Client: What surface of the target does the binder cover?

Consultant: The target is a TusA-related sulfurtransferase from Acinetobacter. The binder, a 94-residue minibinder, covers a proline-containing loop and neighbouring helices, where exposed leucines lie among charged side chains. All structures and binding outcomes here are predictions from modelled complexes, not measurements.

Client: The target sequence is MNSQHVQKFVTVDAKNKPCPLPLLMLKRALKEHPHQALKLITSDPNSELDVIRFCHLRNIECDLTQISEIEFHFNIQCNGKNT

The starting binder is QEERVKKLAGMQYILGEQDFDKDDIDLLLDIIESMQKKYKYSKEEEKQLNMAKKYLKKVRKGENAGSEKIKMKNFAENYLEKNGYLKKYKKIYQ

Predicted starting complex, target first:
Amino acid sequence: MNSQHVQKFVTVDAKNKPCPLPLLMLKRALKEHPHQALKLITSDPNSELDVIRFCHLRNIECDLTQISEIEFHFNIQCNGKNT
Amino acid sequence: QEERVKKLAGMQYILGEQDFDKDDIDLLLDIIESMQKKYKYSKEEEKQLNMAKKYLKKVRKGENAGSEKIKMKNFAENYLEKNGYLKKYKKIYQ
């Protein structure tokens, strides 16, 4: 059990932003916060495939939670240490 | 009303209103190609998406892309207005 690495997360609020802005905002946030967990918030269910594909291509862990019909949370870990 | 139109309108608006670094450009090119594979765009819409890729490739190379930017902006404003997104996107980006 490793308690030394309590991660804080940064919220990327992209609710009601048109595609491709949520992905662009996520990419920019990853660049500004390279070692922090991120929470990306979107309103569009079709963003799911774009975000998941983006994360897979970069070996980034990404978990989707649907809060409502119009609110989706992507919990994103910057986990480059193990490669 | 369709997701195809919404994505094209959003792409056009963002390309006309923001500056991008090289990493942004690579992401945007990937997104445009994904859109073209996923959706059946009209000939006019495909021409616009190909113009956007040409613009982005020129910017990535450091080439003059002012002509492409003006053409994209003119098309985007007409497309956004025709499809009812112009007023909506002004509220989001103000």

The first step mutates the binder with D24->E/I31->K/Y93->Q. D24 touches target L24 and forms salt bridges with K27 and R28, I31 rests on target P20 and L23, and Y93 on target L21. What happens?

Consultant: Predicted binding is far weaker, and no reliable placement of the binder emerges. Putting polar groups at two hydrophobic contacts is a plausible cause, though the mutations are not separated. The starting design remains the running best.

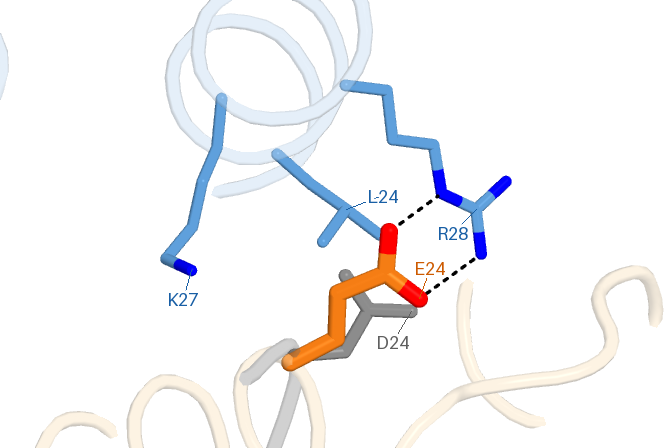
D24->E beside target L24, K27 and R28, with the old side chain gray, the new one orange and target residues blue. These views use one predicted model apiece and draw its polar contacts as dashes; a bond that most other predictions lack is treated as absent in the text.

Client: What about E3->A/Q18->V/S34->N? E3 hydrogen-bonds to target N46 but sits near the like-charged D44. Q18 grazes target L21 and R28, and S34 has no lasting contact.

Consultant: Computed binding goes up, and all three are carried forward. A3, V18 and N34 only brush target N46, L21 and R53, respectively. Binder K38 now meets target L49, and binder D23 pairs with target K27, while two other salt bridges disappear. Relief of the repulsion with D44 may contribute.

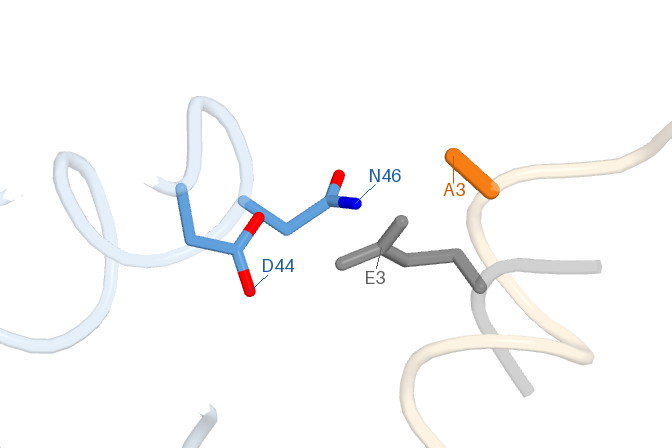
E3->A near target D44 and N46.

Client: Next is D19->P/D23->E/D24->E. D19 now has no persistent contact, D23 and D24 both pair with target K27, and D24 also touches target L24.

Consultant: This is predicted to be neutral, so the running best stays. The backbone of P19 hydrogen-bonds to target R28, E23 reaches target R58, and E24 pairs with both K27 and R28. Binder L27, however, loses target L23, which may offset the added polar contacts.

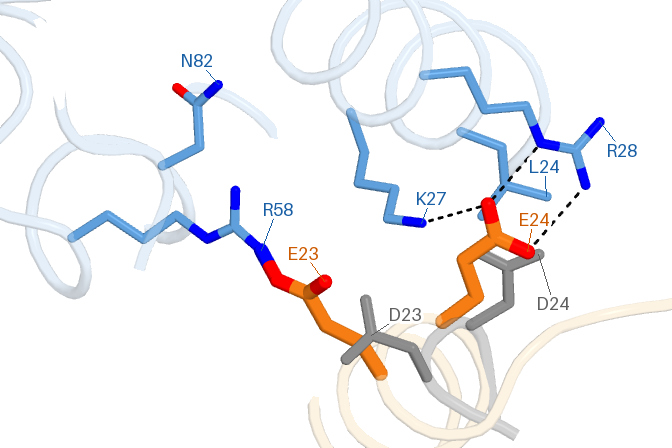
D23->E and D24->E with target L24, K27, R28, R58 and N82.

Client: And D19->P/D24->E/K38->R/I92->L? Positions 19 and 24 start as before, K38 leans on target L49, and I92 on target P18.

Consultant: The modelled interaction gets stronger, making this the running best. P19 again bonds to target R28, while E24 lies along target L24, K27 and R28, pairing with the last. R38 keeps L49 and adds a hydrogen bond to the target backbone at N46, and L92 keeps P18. Longer side chains plausibly improve the fit, but no mutation can take the credit alone.

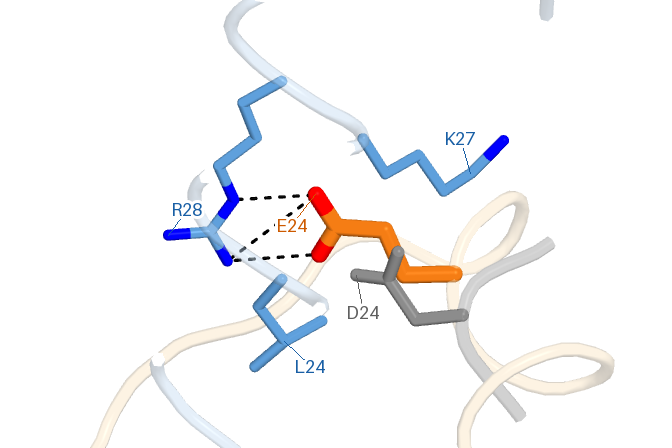
D24->E against target L24, K27 and R28.

Client: What does M11->I do? M11, in the binder's first helix, sits against target P20.

Consultant: Predicted binding is weaker, so methionine stays. I11 still touches P20, but binder I14 loses target P18 and binder E24 no longer lies against target K27. A stiff, beta-branched side chain may seat this helix less well than flexible methionine.

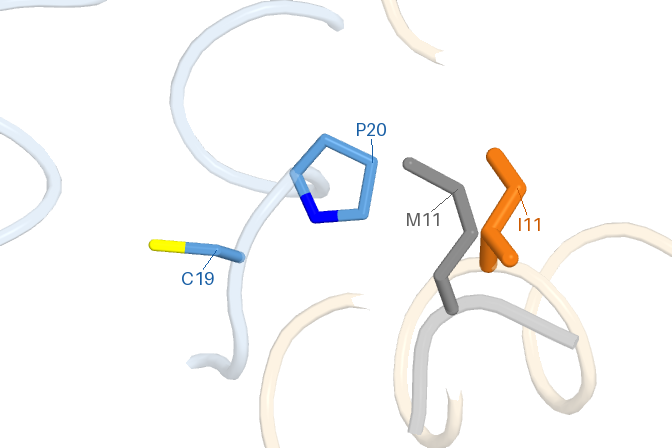
M11->I beside target C19 and P20.

Client: Consider G10->M/D23->W/E24->D/N34->W. G10 skims target C19, D23 pairs with target K31, E24 spans target L24, K27 and R28, and N34 lies against target R53.

Consultant: Computed binding drops sharply, and the set is discarded. M10 reaches target P18, W23 rests on K27, D24 pairs with K27 and R28, and W34 hydrogen-bonds to target D50. Yet the K31 salt bridge goes, as does binder L92's contact with P18. The added bulk may displace useful contacts.

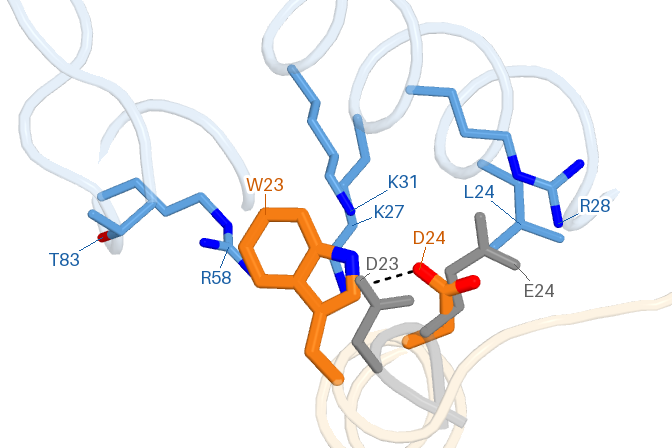
E24->D and D23->W with target L24, K27, R28, K31, R58 and T83.

Client: How about K7->F/P19->Q/E24->Q/L28->Y? K7 touches target C19 and pairs with D50. P19 and E24 both engage target R28, and L28 covers target P20 and L24.

Consultant: It is far inferior by the score and is not kept. The model cannot settle on a bound arrangement. Removing the charges behind two salt bridges while enlarging a hydrophobic contact residue could explain that.

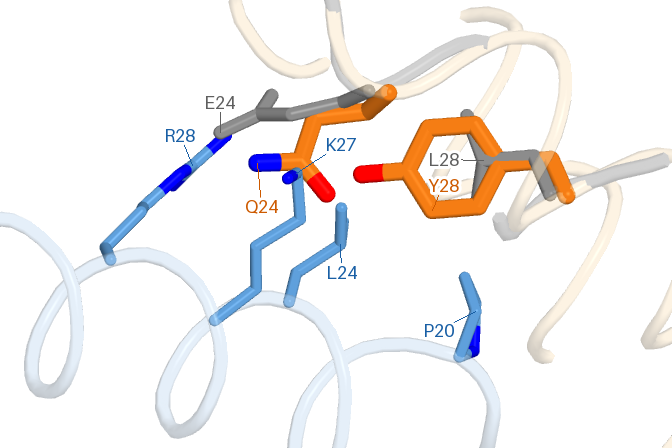
E24->Q and L28->Y, overlaid on the earlier design's pose, with target P20, L24, K27 and R28.

Client: Then comes L27->Y. This leucine, in the binder's second helix, nestles among target L23, L24, K27 and F54.

Consultant: That is predicted to be strongly deleterious, so leucine stays. Y27 hydrogen-bonds to the backbone of target L23 but gives up target L24. Binder L28 also loses target P20 and L24, and binder I14 loses P18. The ring is probably too large here, and a hydrogen bond does not repay the disturbed packing.

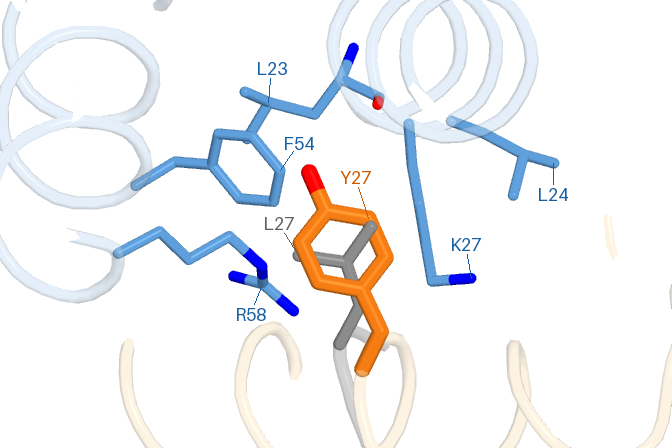
L27->Y among target L23, L24, K27, F54 and R58.

Client: What of P19->W/L27->F/N34->Y? P19 has its backbone bond to target R28, L27 fills that same hollow, and N34 touches target R53.

Consultant: The modelled interaction gets much weaker, with no dependable pose, and nothing carries over. Another ring at binder position 27 fits the crowding explanation, although either of the other aromatics could share the blame.

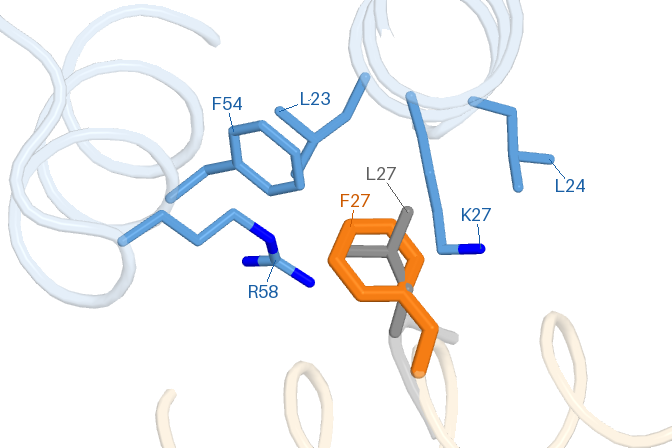
L27->F with target L23, L24, K27, F54 and R58.

Client: Take E24->K/L27->I/D30->L/R38->H. E24 pairs with target R28 and D30 with target R53. L27 sits by target L23 and F54, while R38 engages target N46 and L49.

Consultant: Predicted binding is much weaker, leaving the running best unchanged. I27 keeps the leucine's partners and L30 lies on R53 and F54, but both salt bridges vanish. H38 loses the bond to N46, and K24 retains only target L24. Placing a positive charge beside target K27 and R28 is a likely cost.

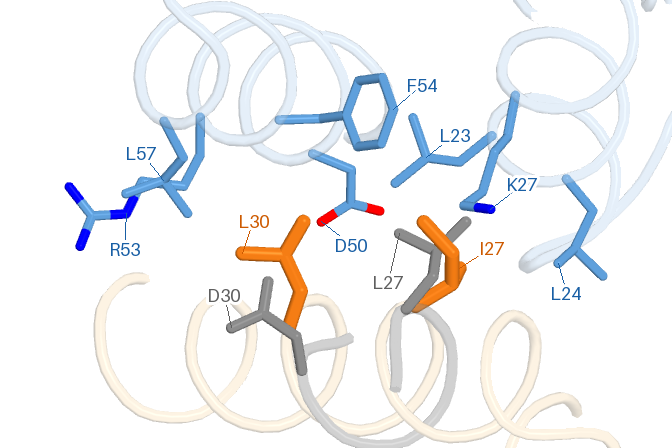
L27->I and D30->L with target L23, L24, K27, D50, R53, F54 and L57.

Client: And V18->T/E24->V/L92->R? V18 grazes target L21, E24 holds its salt bridge to target R28, and L92 rests on target P18.

Consultant: Computed binding goes down steeply, so these are dropped. No trustworthy complex is predicted. Valine cannot pair with R28, and arginine brings charge to a nonpolar contact, so either might be responsible.

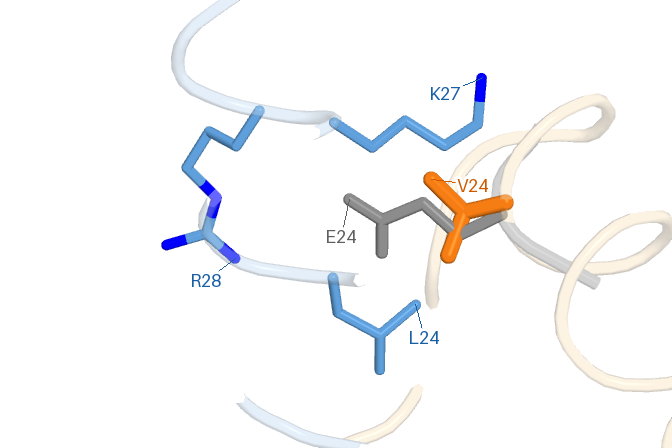
E24->V near target L24, K27 and R28.

Client: Now K7->L/F20->L/E24->D/I31->V. K7 meets target C19 and D50, F20 brushes target R28, E24 lies across target L24, K27 and R28, and I31 sits on target L23.

Consultant: By the score this is greatly inferior, and it is set aside. L7 keeps C19 but cannot pair with D50, L20 makes only glancing contacts, and V31 hardly reaches L23. D24 still pairs with K27 and R28, so the lost D50 bridge and thinner packing are likelier causes.

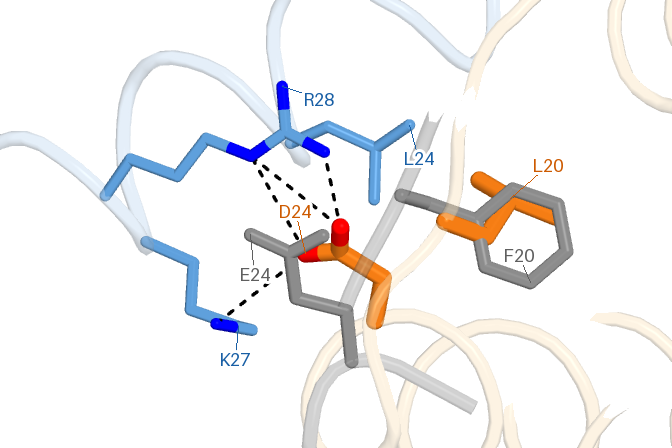
E24->D and F20->L beside target L24, K27 and R28.

Client: What follows from F20->M/E24->D/R38->D? F20 and E24 start as just described, and R38 touches target L49 and the backbone of N46.

Consultant: The combination is predicted to be highly deleterious and is not retained. M20 only skims target R28, and D24 pairs with K27 and R28. D38 abandons N46 and L49 for target R53, which loses its bridge to binder D30. The two aspartates may compete for one arginine. Binder L28 also loses target L24.

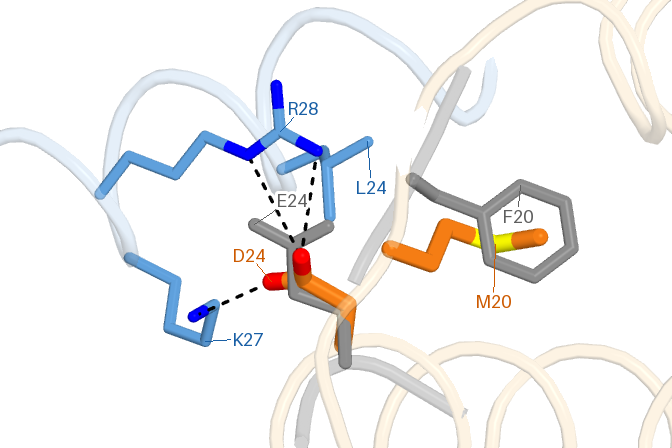
E24->D and F20->M beside target L24, K27 and R28.

Client: How does K7->P/Y39->R/L92->M fare? K7 contacts target C19 and D50, Y39 just reaches target N46, and L92 lies on target P18.

Consultant: The modelled interaction gets weaker, so the running best holds. M92 preserves the P18 contact, R39 finds no stable partner, and P7 loses D50 and scarcely meets C19. Binder L27 and L28 both slip off target L24. Besides removing a salt bridge, proline may distort the first helix.

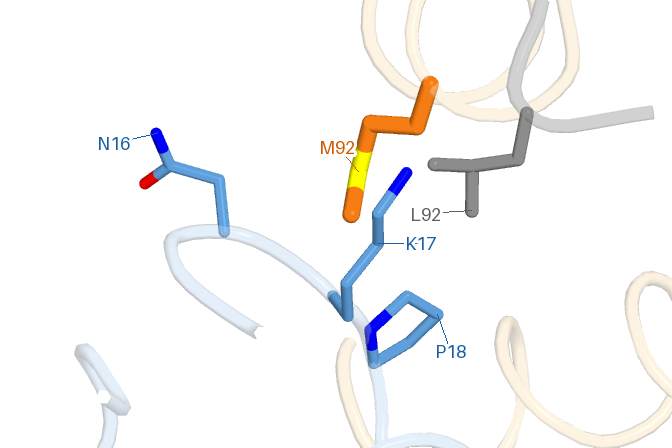
L92->M with target N16, K17 and P18.

Client: What about E24->F? The glutamate lies against target L24, K27 and R28, with a salt bridge to R28.

Consultant: Predicted binding is far weaker, and the binder has no convincing placement. Glutamate stays. Since this mutation comes alone, it suggests that a large hydrophobic ring cannot replace an acid beside these basic residues, whether because of size, lost charge or both.

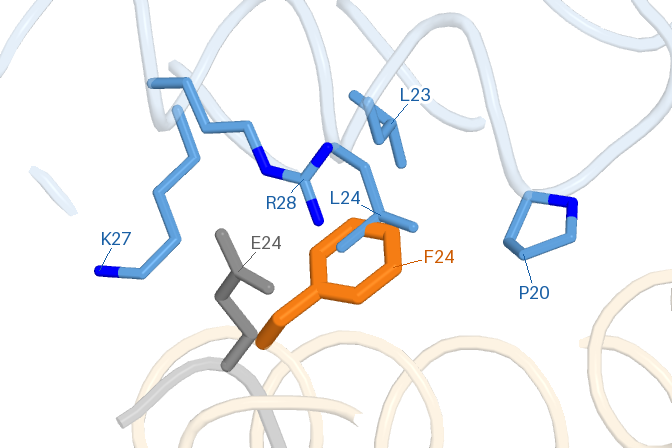
E24->F, overlaid on the earlier design's pose, with target P20, L23, L24, K27 and R28.

Client: And A52->L? This alanine, in the binder's third helix, makes no regular contact with the target.

Consultant: Computed binding goes up, and this becomes the running best. L52 has no regular target contact either, so direct contacts do not explain it. Binder M11 gains target C19 and binder L15 gains target P20, although binder L27 loses target L24. Leucine may alter the binder's internal packing and so reposition its first helix.

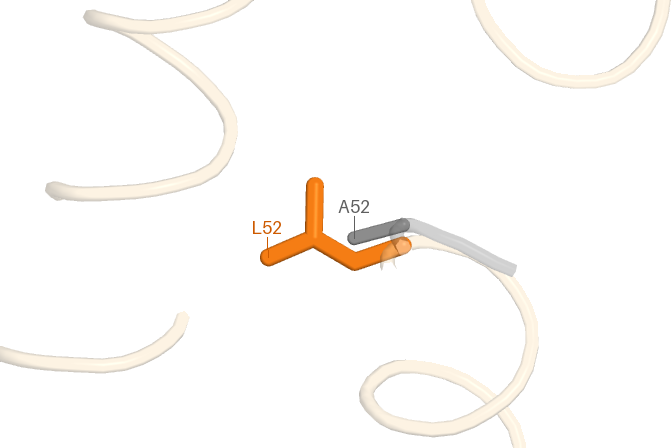
A52->L, with no target residue close enough to be drawn.

Client: Consider G10->A/I14->Q/D30->P/L92->I. G10 skims target C19, I14 covers target P18, P20 and L21, D30 pairs with target R53, and L92 touches target P18.

Consultant: Predicted binding is much weaker, and the set is rejected. The binder shifts: A10 grazes P18, Q14 keeps only L21, P30 has no lasting partner, and I92 moves to target K17, L21 and M25. Binder K7 loses target C19 and D50. A polar group in the hydrophobic patch and a proline within the second helix are both plausible causes.

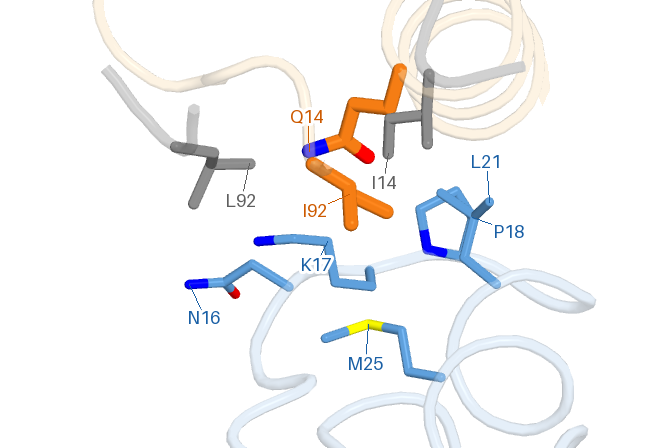
I14->Q and L92->I, with the old binder overlaid on the new pose, beside target N16, K17, P18, L21 and M25.

Client: Which design is best overall?

Consultant: The one carrying E3->A/Q18->V/D19->P/D24->E/S34->N/K38->R/A52->L/I92->L. Its predicted binding is far stronger than the starting design's, and its interface is modelled with confidence.

Its sequence is QEARVKKLAGMQYILGEVPFDKDEIDLLLDIIENMQKRYKYSKEEEKQLNMLKKYLKKVRKGENAGSEKIKMKNFAENYLEKNGYLKKYKKLYQ

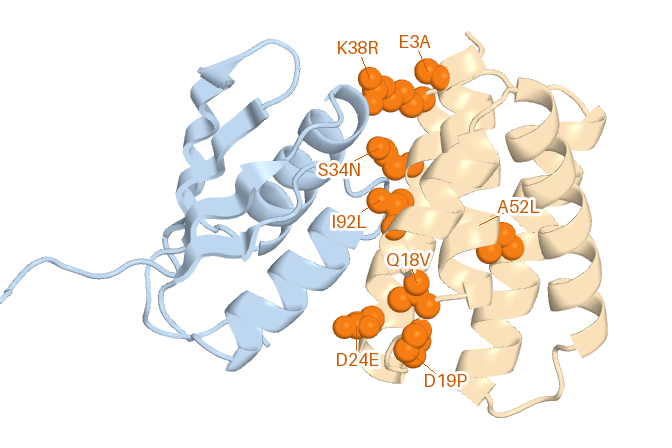
The whole final complex, with the target pale blue, the binder pale orange and side chains that differ from the start as orange spheres.

Client: So what does this target want from a binder?

Consultant: The predictions favor a hydrophobic centre with matched charges around it. Binder M11, I14, L15, L28, Y89, L92 and Y93 cover the target stretch from P18 to L21, while binder L27 and I31 meet target L23, with L27 also reaching F54. Around them, binder D23, E24 and D30 supply acids for target K31, R28 and R53, and binder K7 answers target D50. Binder R38 lends a long side chain to target L49.

Single mutations give the firmest guidance, favoring methionine over isoleucine at binder position 11, glutamate over phenylalanine at 24, leucine over tyrosine at 27, and leucine over alanine at 52, away from the interface. Less certainly, the grouped mutations argue against polar residues in the hydrophobic centre, prolines at helical positions 7 and 30, and giving up the surrounding salt bridges for extra bulk.